Engineer: The target is the type II restriction enzyme NspV from Nostoc, and the binder is an antibody Fv directed at a largely helical site with adjoining loops.

The target sequence is: TILTIEALRTEAAIFSAAESIHPEPLLYGVTDGKAVGTYIEQKFRLYLKEHYEFVQGNSASGIDFPGLLVDVKVTSIRQPQSSCPFKSARQKIFGLGYSLLIFVYDKIDNSTNRTATLNILHTIYVSAERTADFQMTRGIRNILANEGNKDDLIAFMSDRNLPVDEIEAGNVADEILRNPPMQGFLTISNALQWRLQYGRVIERAGQEDGILTVYRNNP

The starting Fv is: VH: QVQLVESGGGVVQPGRSLRLSCTASGFTFSWYVMHWVRQAPAKGLEWVAVIWYDGSIKYYADSVKGRFTFSRDNSQDTLYLQLNSLRPEDTAVYYCARHPLKMGPKYGAFDIWGQGTMVTVSS VL: AIRMTQSPSSFSASTGDRVTITCRASQDIRSYVAWYQQKSGKAPKFLIYYASTLQSGVPSRFSGSGSGTDFTLTINSLQSEDFATYYCQQYYKVPFTFGQGTRVEIT

Predicted structure:
């Protein structure tokens, strides 16, 4: 069976429910979020491989499901964030170029039994056009709504420290005027890589087009 | 075919060292948690160690802590077990084993085993 | 560590017999028990996980049951290839531990 986005979302919900109820003894005492995230990502991919055909991600593609343009992120509810490779400053305005499937967990260690449970609290699908930075896109959309020009856009991008030179800033401003961006819902910080923060998509899931609740554990 | 092949066993004196290897084929090695399990002659099975996908997390049985070191090289699809300060009670066939990751409460323990390599510690 | 105690340590049986092997955990491990078959000179063969679920390719004459602390492996009609040593193993918490084994011999 060929994997579709609809099947991916359905299977992610089933996976989330199942993973929330059994012990993970290898995760007891593990505090490294990358290690926990990799563990869950690989379980999910192996689960899908049993039932579906799909193009798997590799280092060249940089995302987990390149045939669907979806990347999987696994993050803790306590600091819901992750990293991704910087490709272009344009990503803060127009989006990452792919959709996100985000598993948000709360890891509960049981010291008496020395085992852990990963409680998946939220699983969220964020369509590619919603993956841009919230503040950057809100500001740009306000400028356009008030009939701002190219110079206004360049000034705004400079004020927000968008990592572009003068020529690139002009090109991006021209592109904004031709193709106004949608409102983005991530917080994207500059670092050696992009730092993506998911607090707003967790809050708004199911309330915005393109930010879908796939699974919610009702505490 | 899915296969694990151990090597590096031999006869050594107490206090000496050996390095065991396990080469994987037929599956995406870097996706799997891997284990070592040993069996003394005419005895039962004893779990020895586990290593995560990228080598970042390792656990050891109390009987080998501080003496054995588990590592992996995902570019060569190979596991290594460094056996230091060997004792006669370490004499065993050493197996590498794959940990299947299944969804939910139906996961298994060790679905693929190698043929084993014999380590004999005697004076 | 969780102790896994098997009984009996060995017994003799004939083809066609119903064979029952028990395994007791020193604490509640829910259903996180696996069973293995090992023939002389060979690596263990994975039979059963999660107390009662047969691994793919395992004959239906094998079955497992139990939860909590008491577990059973049953071979419903013993075949000539089933004479071997059987091990239970808990994977509820680290360190993972095995029972001492049960040797099934031909009479």

Analyst: All structures and effects here come from computation, not from experiment. H: and L: mark the antibody's heavy and light chains, target residues have no prefix, and numbering runs sequentially along each chain.

Engineer: What does H:W31->R do?

Analyst: It is expected to hurt badly. The tryptophan in CDR-H1 rests against L46 and Q56, whereas the arginine mutant has no reliable predicted placement. R45 lies nearby, so repulsion between positive charges is a plausible cause.

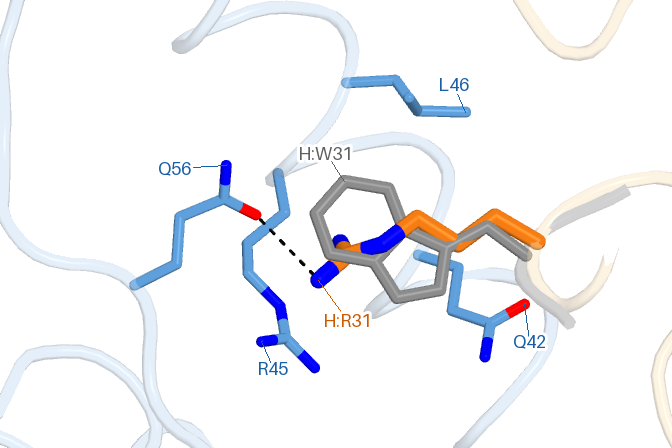
H:W31->R is shown with the old side chain gray, the new one orange, and target residues Q42, R45, L46 and Q56 blue. Only one of the repeated predictions is pictured each time, with dashes for its possible hydrogen bonds; the text counts only contacts that most of the models share.

Engineer: And H:K102->H, in CDR-H3?

Analyst: This too should hurt a great deal. The lysine only grazes E19, K43 and E50, yet with histidine the complex cannot be modelled confidently. Losing a positive charge near glutamates may matter, but such faint contacts do not explain the size of the drop.

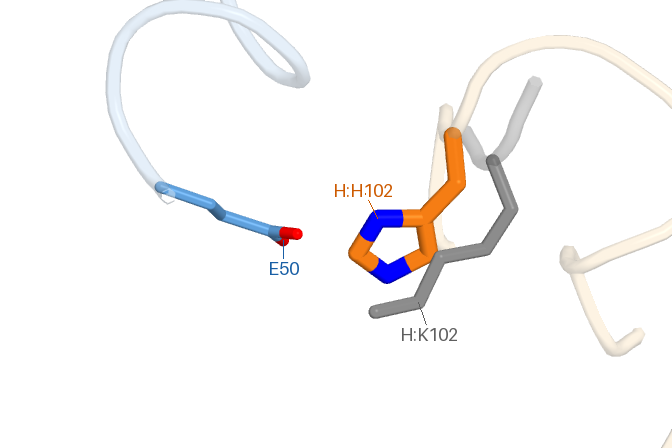
H:K102->H is shown beside target residue E50.

Engineer: How does L:Y91->F fare?

Analyst: It is expected to help, and becomes the running best. This CDR-L3 ring just brushes P25 with or without its hydroxyl, so the local contact offers no explanation. Elsewhere, H:W31 gains packing on K49 and H:W52 on V30, while H:Y107 leaves H22.

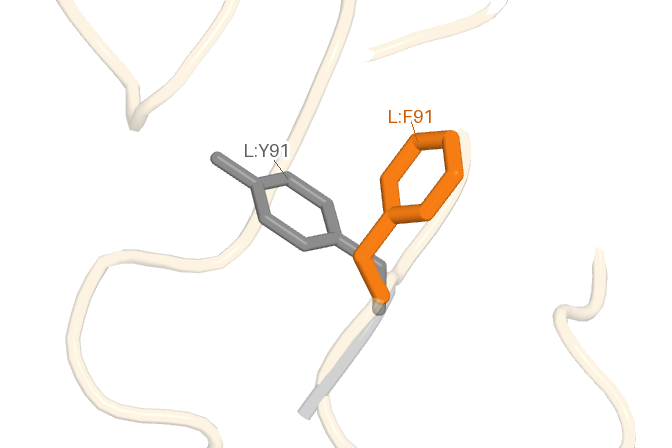
L:Y91->F is shown with no target residue close enough to draw.

Engineer: On that background, what about H:W31->D?

Analyst: The prediction is about even, so tryptophan stays. Its ring lies against R45, L46, K49 and Q56. Aspartate keeps L46 and forms salt bridges with R45 and K49, but H:Y32, H:Y53 and H:L101 each lose some packing, which may offset the gains.

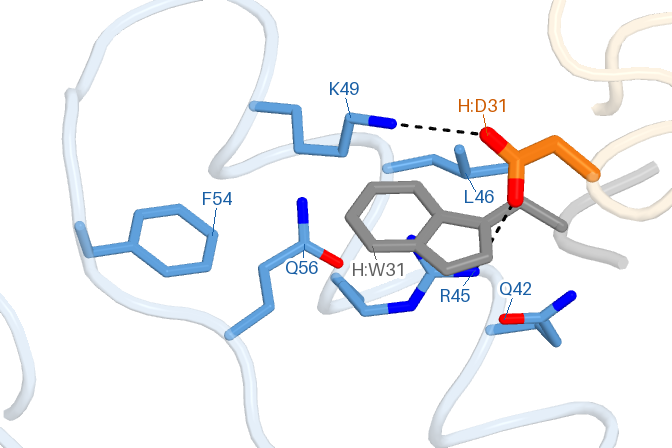
H:W31->D appears among target residues including R45, L46 and K49.

Engineer: And H:W31->S?

Analyst: It is expected neither to help nor to hurt, and is not kept. Serine gives up the tryptophan's packing and scarcely reaches Q42, while contacts appear elsewhere, including H:M103 with I14. That suggests a large ring is dispensable here.

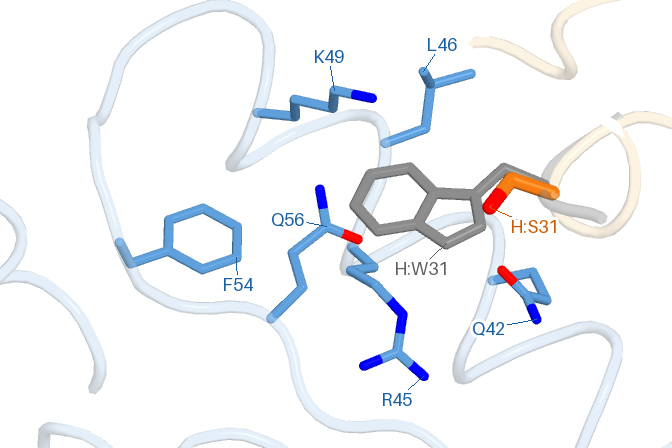
H:W31->S is drawn with target residues including Q42, L46 and Q56.

Engineer: What happens with H:Y59->L, in CDR-H2?

Analyst: That is expected to hurt. Tyrosine packs against L26 and hydrogen-bonds to its backbone, while leucine hardly reaches it. The shorter side chain has no hydroxyl to offer the target loop, which probably accounts for the loss.

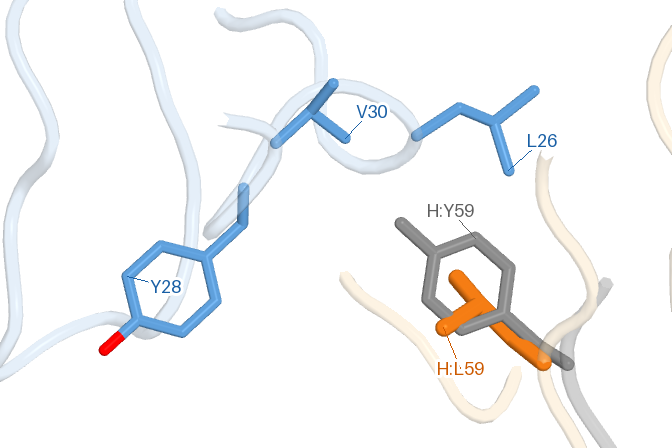
H:Y59->L is shown near target residues L26, Y28 and V30.

Engineer: What about H:W31->E?

Analyst: Glutamate is expected to help, and joins L:Y91->F in the running best. It gives up the ring's contacts with R45 and Q56, keeps L46, and makes a salt bridge with K49. H:W52 and L:K93 also gain hydrogen bonds to the backbones of L26 and N113, respectively. Since aspartate only breaks even, negative charge alone seems insufficient. Glutamate's extra length may let it pair with K49 while the surrounding loops sit more comfortably.

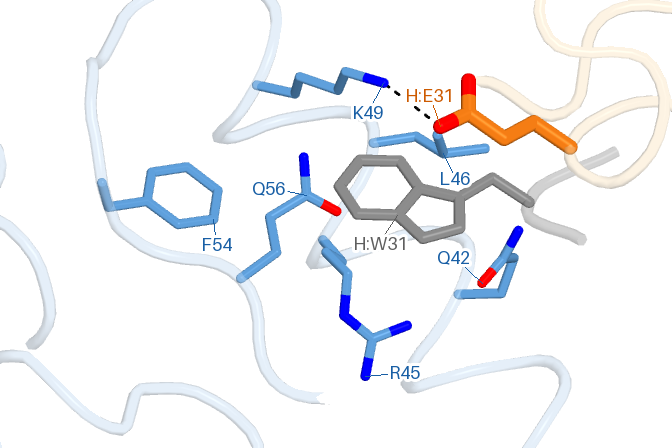
H:W31->E appears with target residues including R45, L46, K49 and Q56.

Engineer: How does the pair H:S30->Y/H:I57->D do?

Analyst: Together they are expected to hurt severely. In the running best, H:S30 skims Q42 and H:I57 sits against V30; the mutant has no trustworthy docked arrangement. Tyrosine might crowd the interface, or aspartate might suit the nonpolar valine poorly, but neither mutation can be blamed separately.

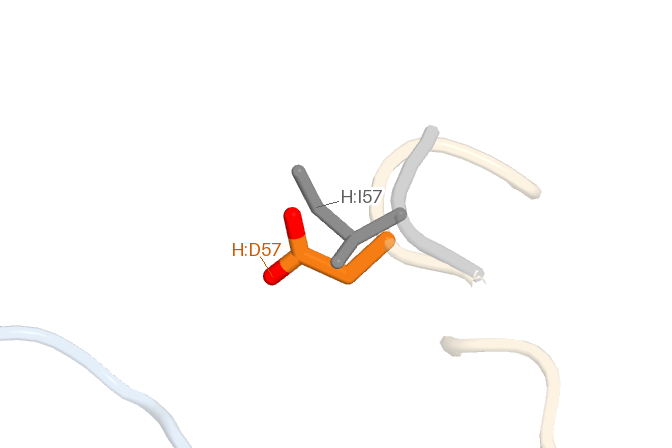
H:I57->D is shown with the old binder laid onto the new pose and no target residue close enough to draw.

Engineer: And H:M103->N/L:K93->L?

Analyst: This pair should also hurt heavily. H:M103 lies in a hydrophobic patch of I14, F15, A18 and Y47, while L:K93 touches T115 and hydrogen-bonds to the N113 backbone. The mutant's placement is uncertain. A short, polar asparagine would plausibly fit that patch badly, and a leucine side chain cannot hydrogen-bond, though their effects are not separated.

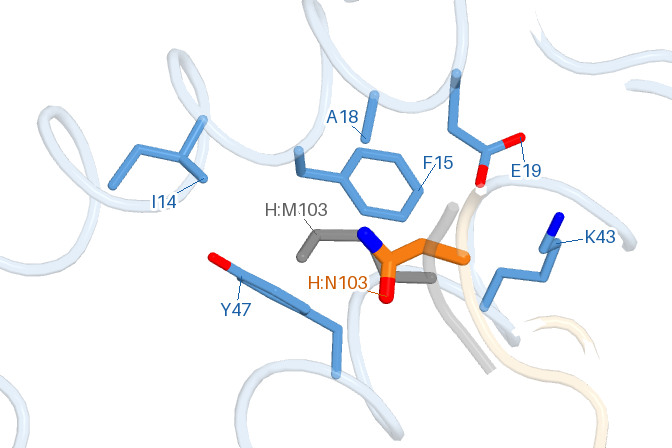
H:M103->N is drawn with target residues including I14, F15, A18 and Y47.

Engineer: What comes of H:K102->D/L:K93->E?

Analyst: It is predicted to hurt greatly, leaving the running best unchanged. Beforehand, H:K102 forms a salt bridge with E50 and L:K93 bonds to the N113 backbone. With both charges reversed, no dependable complex emerges. Losing the CDR-H3 lysine would fit the histidine result, but the light-chain mutation may contribute.

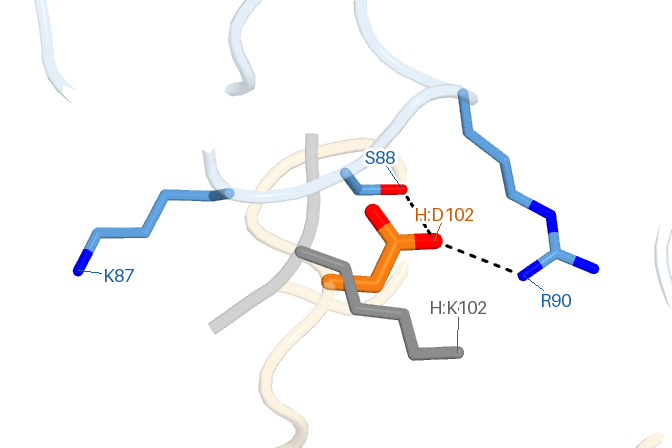
H:K102->D is shown near target residues K87, S88 and R90, with the old binder laid onto the new pose.

Engineer: How about H:V33->F/L:K93->S?

Analyst: The pair is expected to help, and both mutations enter the running best. In CDR-H1, valine touches L26, while phenylalanine reaches Y39 as well. In CDR-L3, serine trades the lysine's N113 and T115 contacts for R114, and neighboring L:Y92 picks up packing on N113. Fuller hydrophobic packing may contribute, although H:W52 loses its packing on L26 and the credit cannot be divided between the mutations.

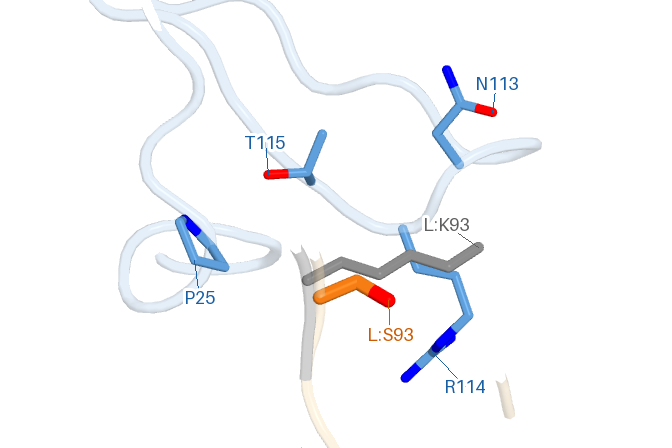
L:K93->S appears beside target residues P25, N113, R114 and T115.

Engineer: What does H:Y107->M change?

Analyst: Little difference is expected, so tyrosine remains. This CDR-H3 side chain goes from brushing P23 and P25 to brushing L26, Y39 and K43. Neither version packs firmly, which may explain the tolerance.

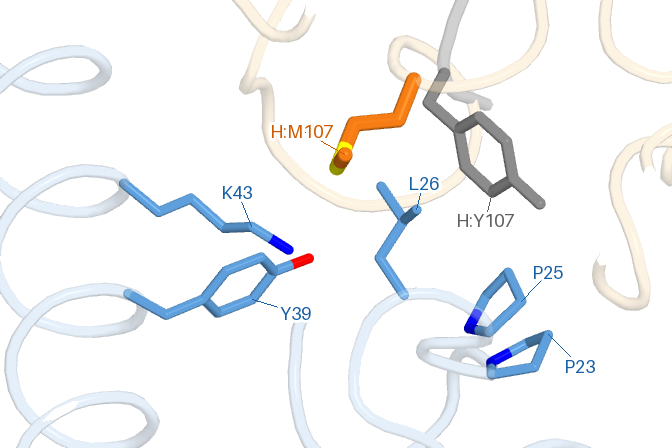
H:Y107->M is shown with target residues P23, P25, L26, Y39 and K43.

Engineer: And L:S93->W?

Analyst: Tryptophan there is expected to hurt. It spreads across T112, N113 and R114, where serine meets only R114, but L:Y92 loses its packing and backbone hydrogen bond with T115. The added bulk seems to cost its neighbor more than it gains.

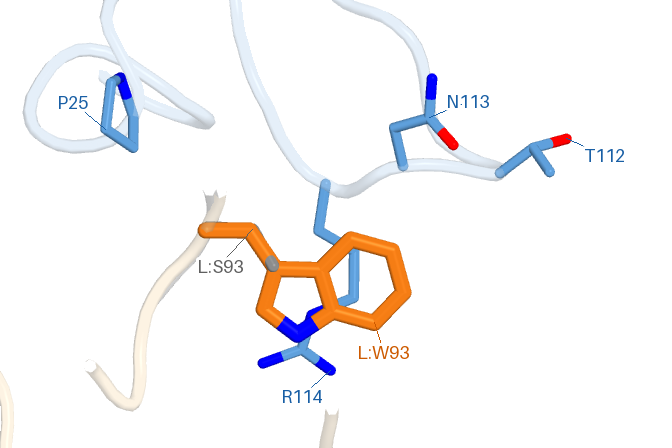
L:S93->W is drawn with target residues P25, T112, N113 and R114.

Engineer: What about H:L101->I?

Analyst: It should be roughly neutral, and leucine is retained. Leucine in CDR-H3 lies along Y39, Q42, K43 and L46, while isoleucine keeps only K43 and L46. Neighboring residues also lose contact with E19, but new packing of H:W52 on L26 and L:Y32 on H22 may compensate.

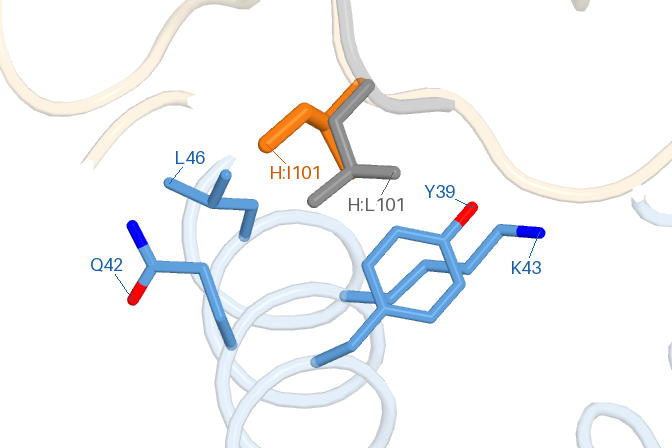
H:L101->I appears against target residues Y39, Q42, K43 and L46.

Engineer: Which design ranks highest overall?

Analyst: The one carrying H:W31->E/H:V33->F/L:Y91->F/L:K93->S. It is predicted to be far better than the start, with a confidently modelled interface.

Its sequence is: VH: QVQLVESGGGVVQPGRSLRLSCTASGFTFSEYFMHWVRQAPAKGLEWVAVIWYDGSIKYYADSVKGRFTFSRDNSQDTLYLQLNSLRPEDTAVYYCARHPLKMGPKYGAFDIWGQGTMVTVSS VL: AIRMTQSPSSFSASTGDRVTITCRASQDIRSYVAWYQQKSGKAPKFLIYYASTLQSGVPSRFSGSGSGTDFTLTINSLQSEDFATYYCQQFYSVPFTFGQGTRVEIT

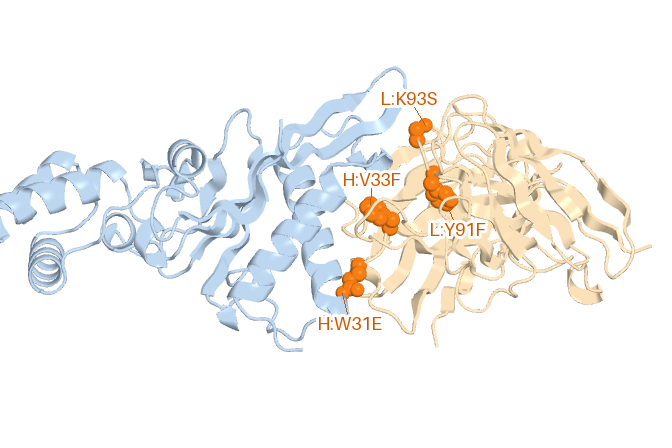
The whole final complex is shown with the target pale blue, the binder pale orange, and side chains that differ from the start as orange spheres.

Engineer: So what does this target want from a binder?

Analyst: The predictions favor aromatic and aliphatic packing around L26 and Y39, supplied by H:F33, H:W52, H:Y53 and H:L101, with a tyrosine at H:59 to hydrogen-bond to the target backbone. H:M103 covers the hydrophobic patch at F15 and Y47, and H:I57 covers V30, though the evidence for keeping them comes from paired mutations.

Charge should complement the helix running through K49 and E50, with glutamate at H:31 and lysine at H:102. On the light chain, the predictions favor phenylalanine at L:91 and a small residue such as serine at L:93, which appears to leave L:Y92 room to engage N113 and T115.

H:101 tolerates isoleucine, and H:107 tolerates methionine. The changes to avoid are arginine at H:31, replacing H:K102, leucine at H:59, and bulk at L:93 that adds contacts at a neighbor's expense.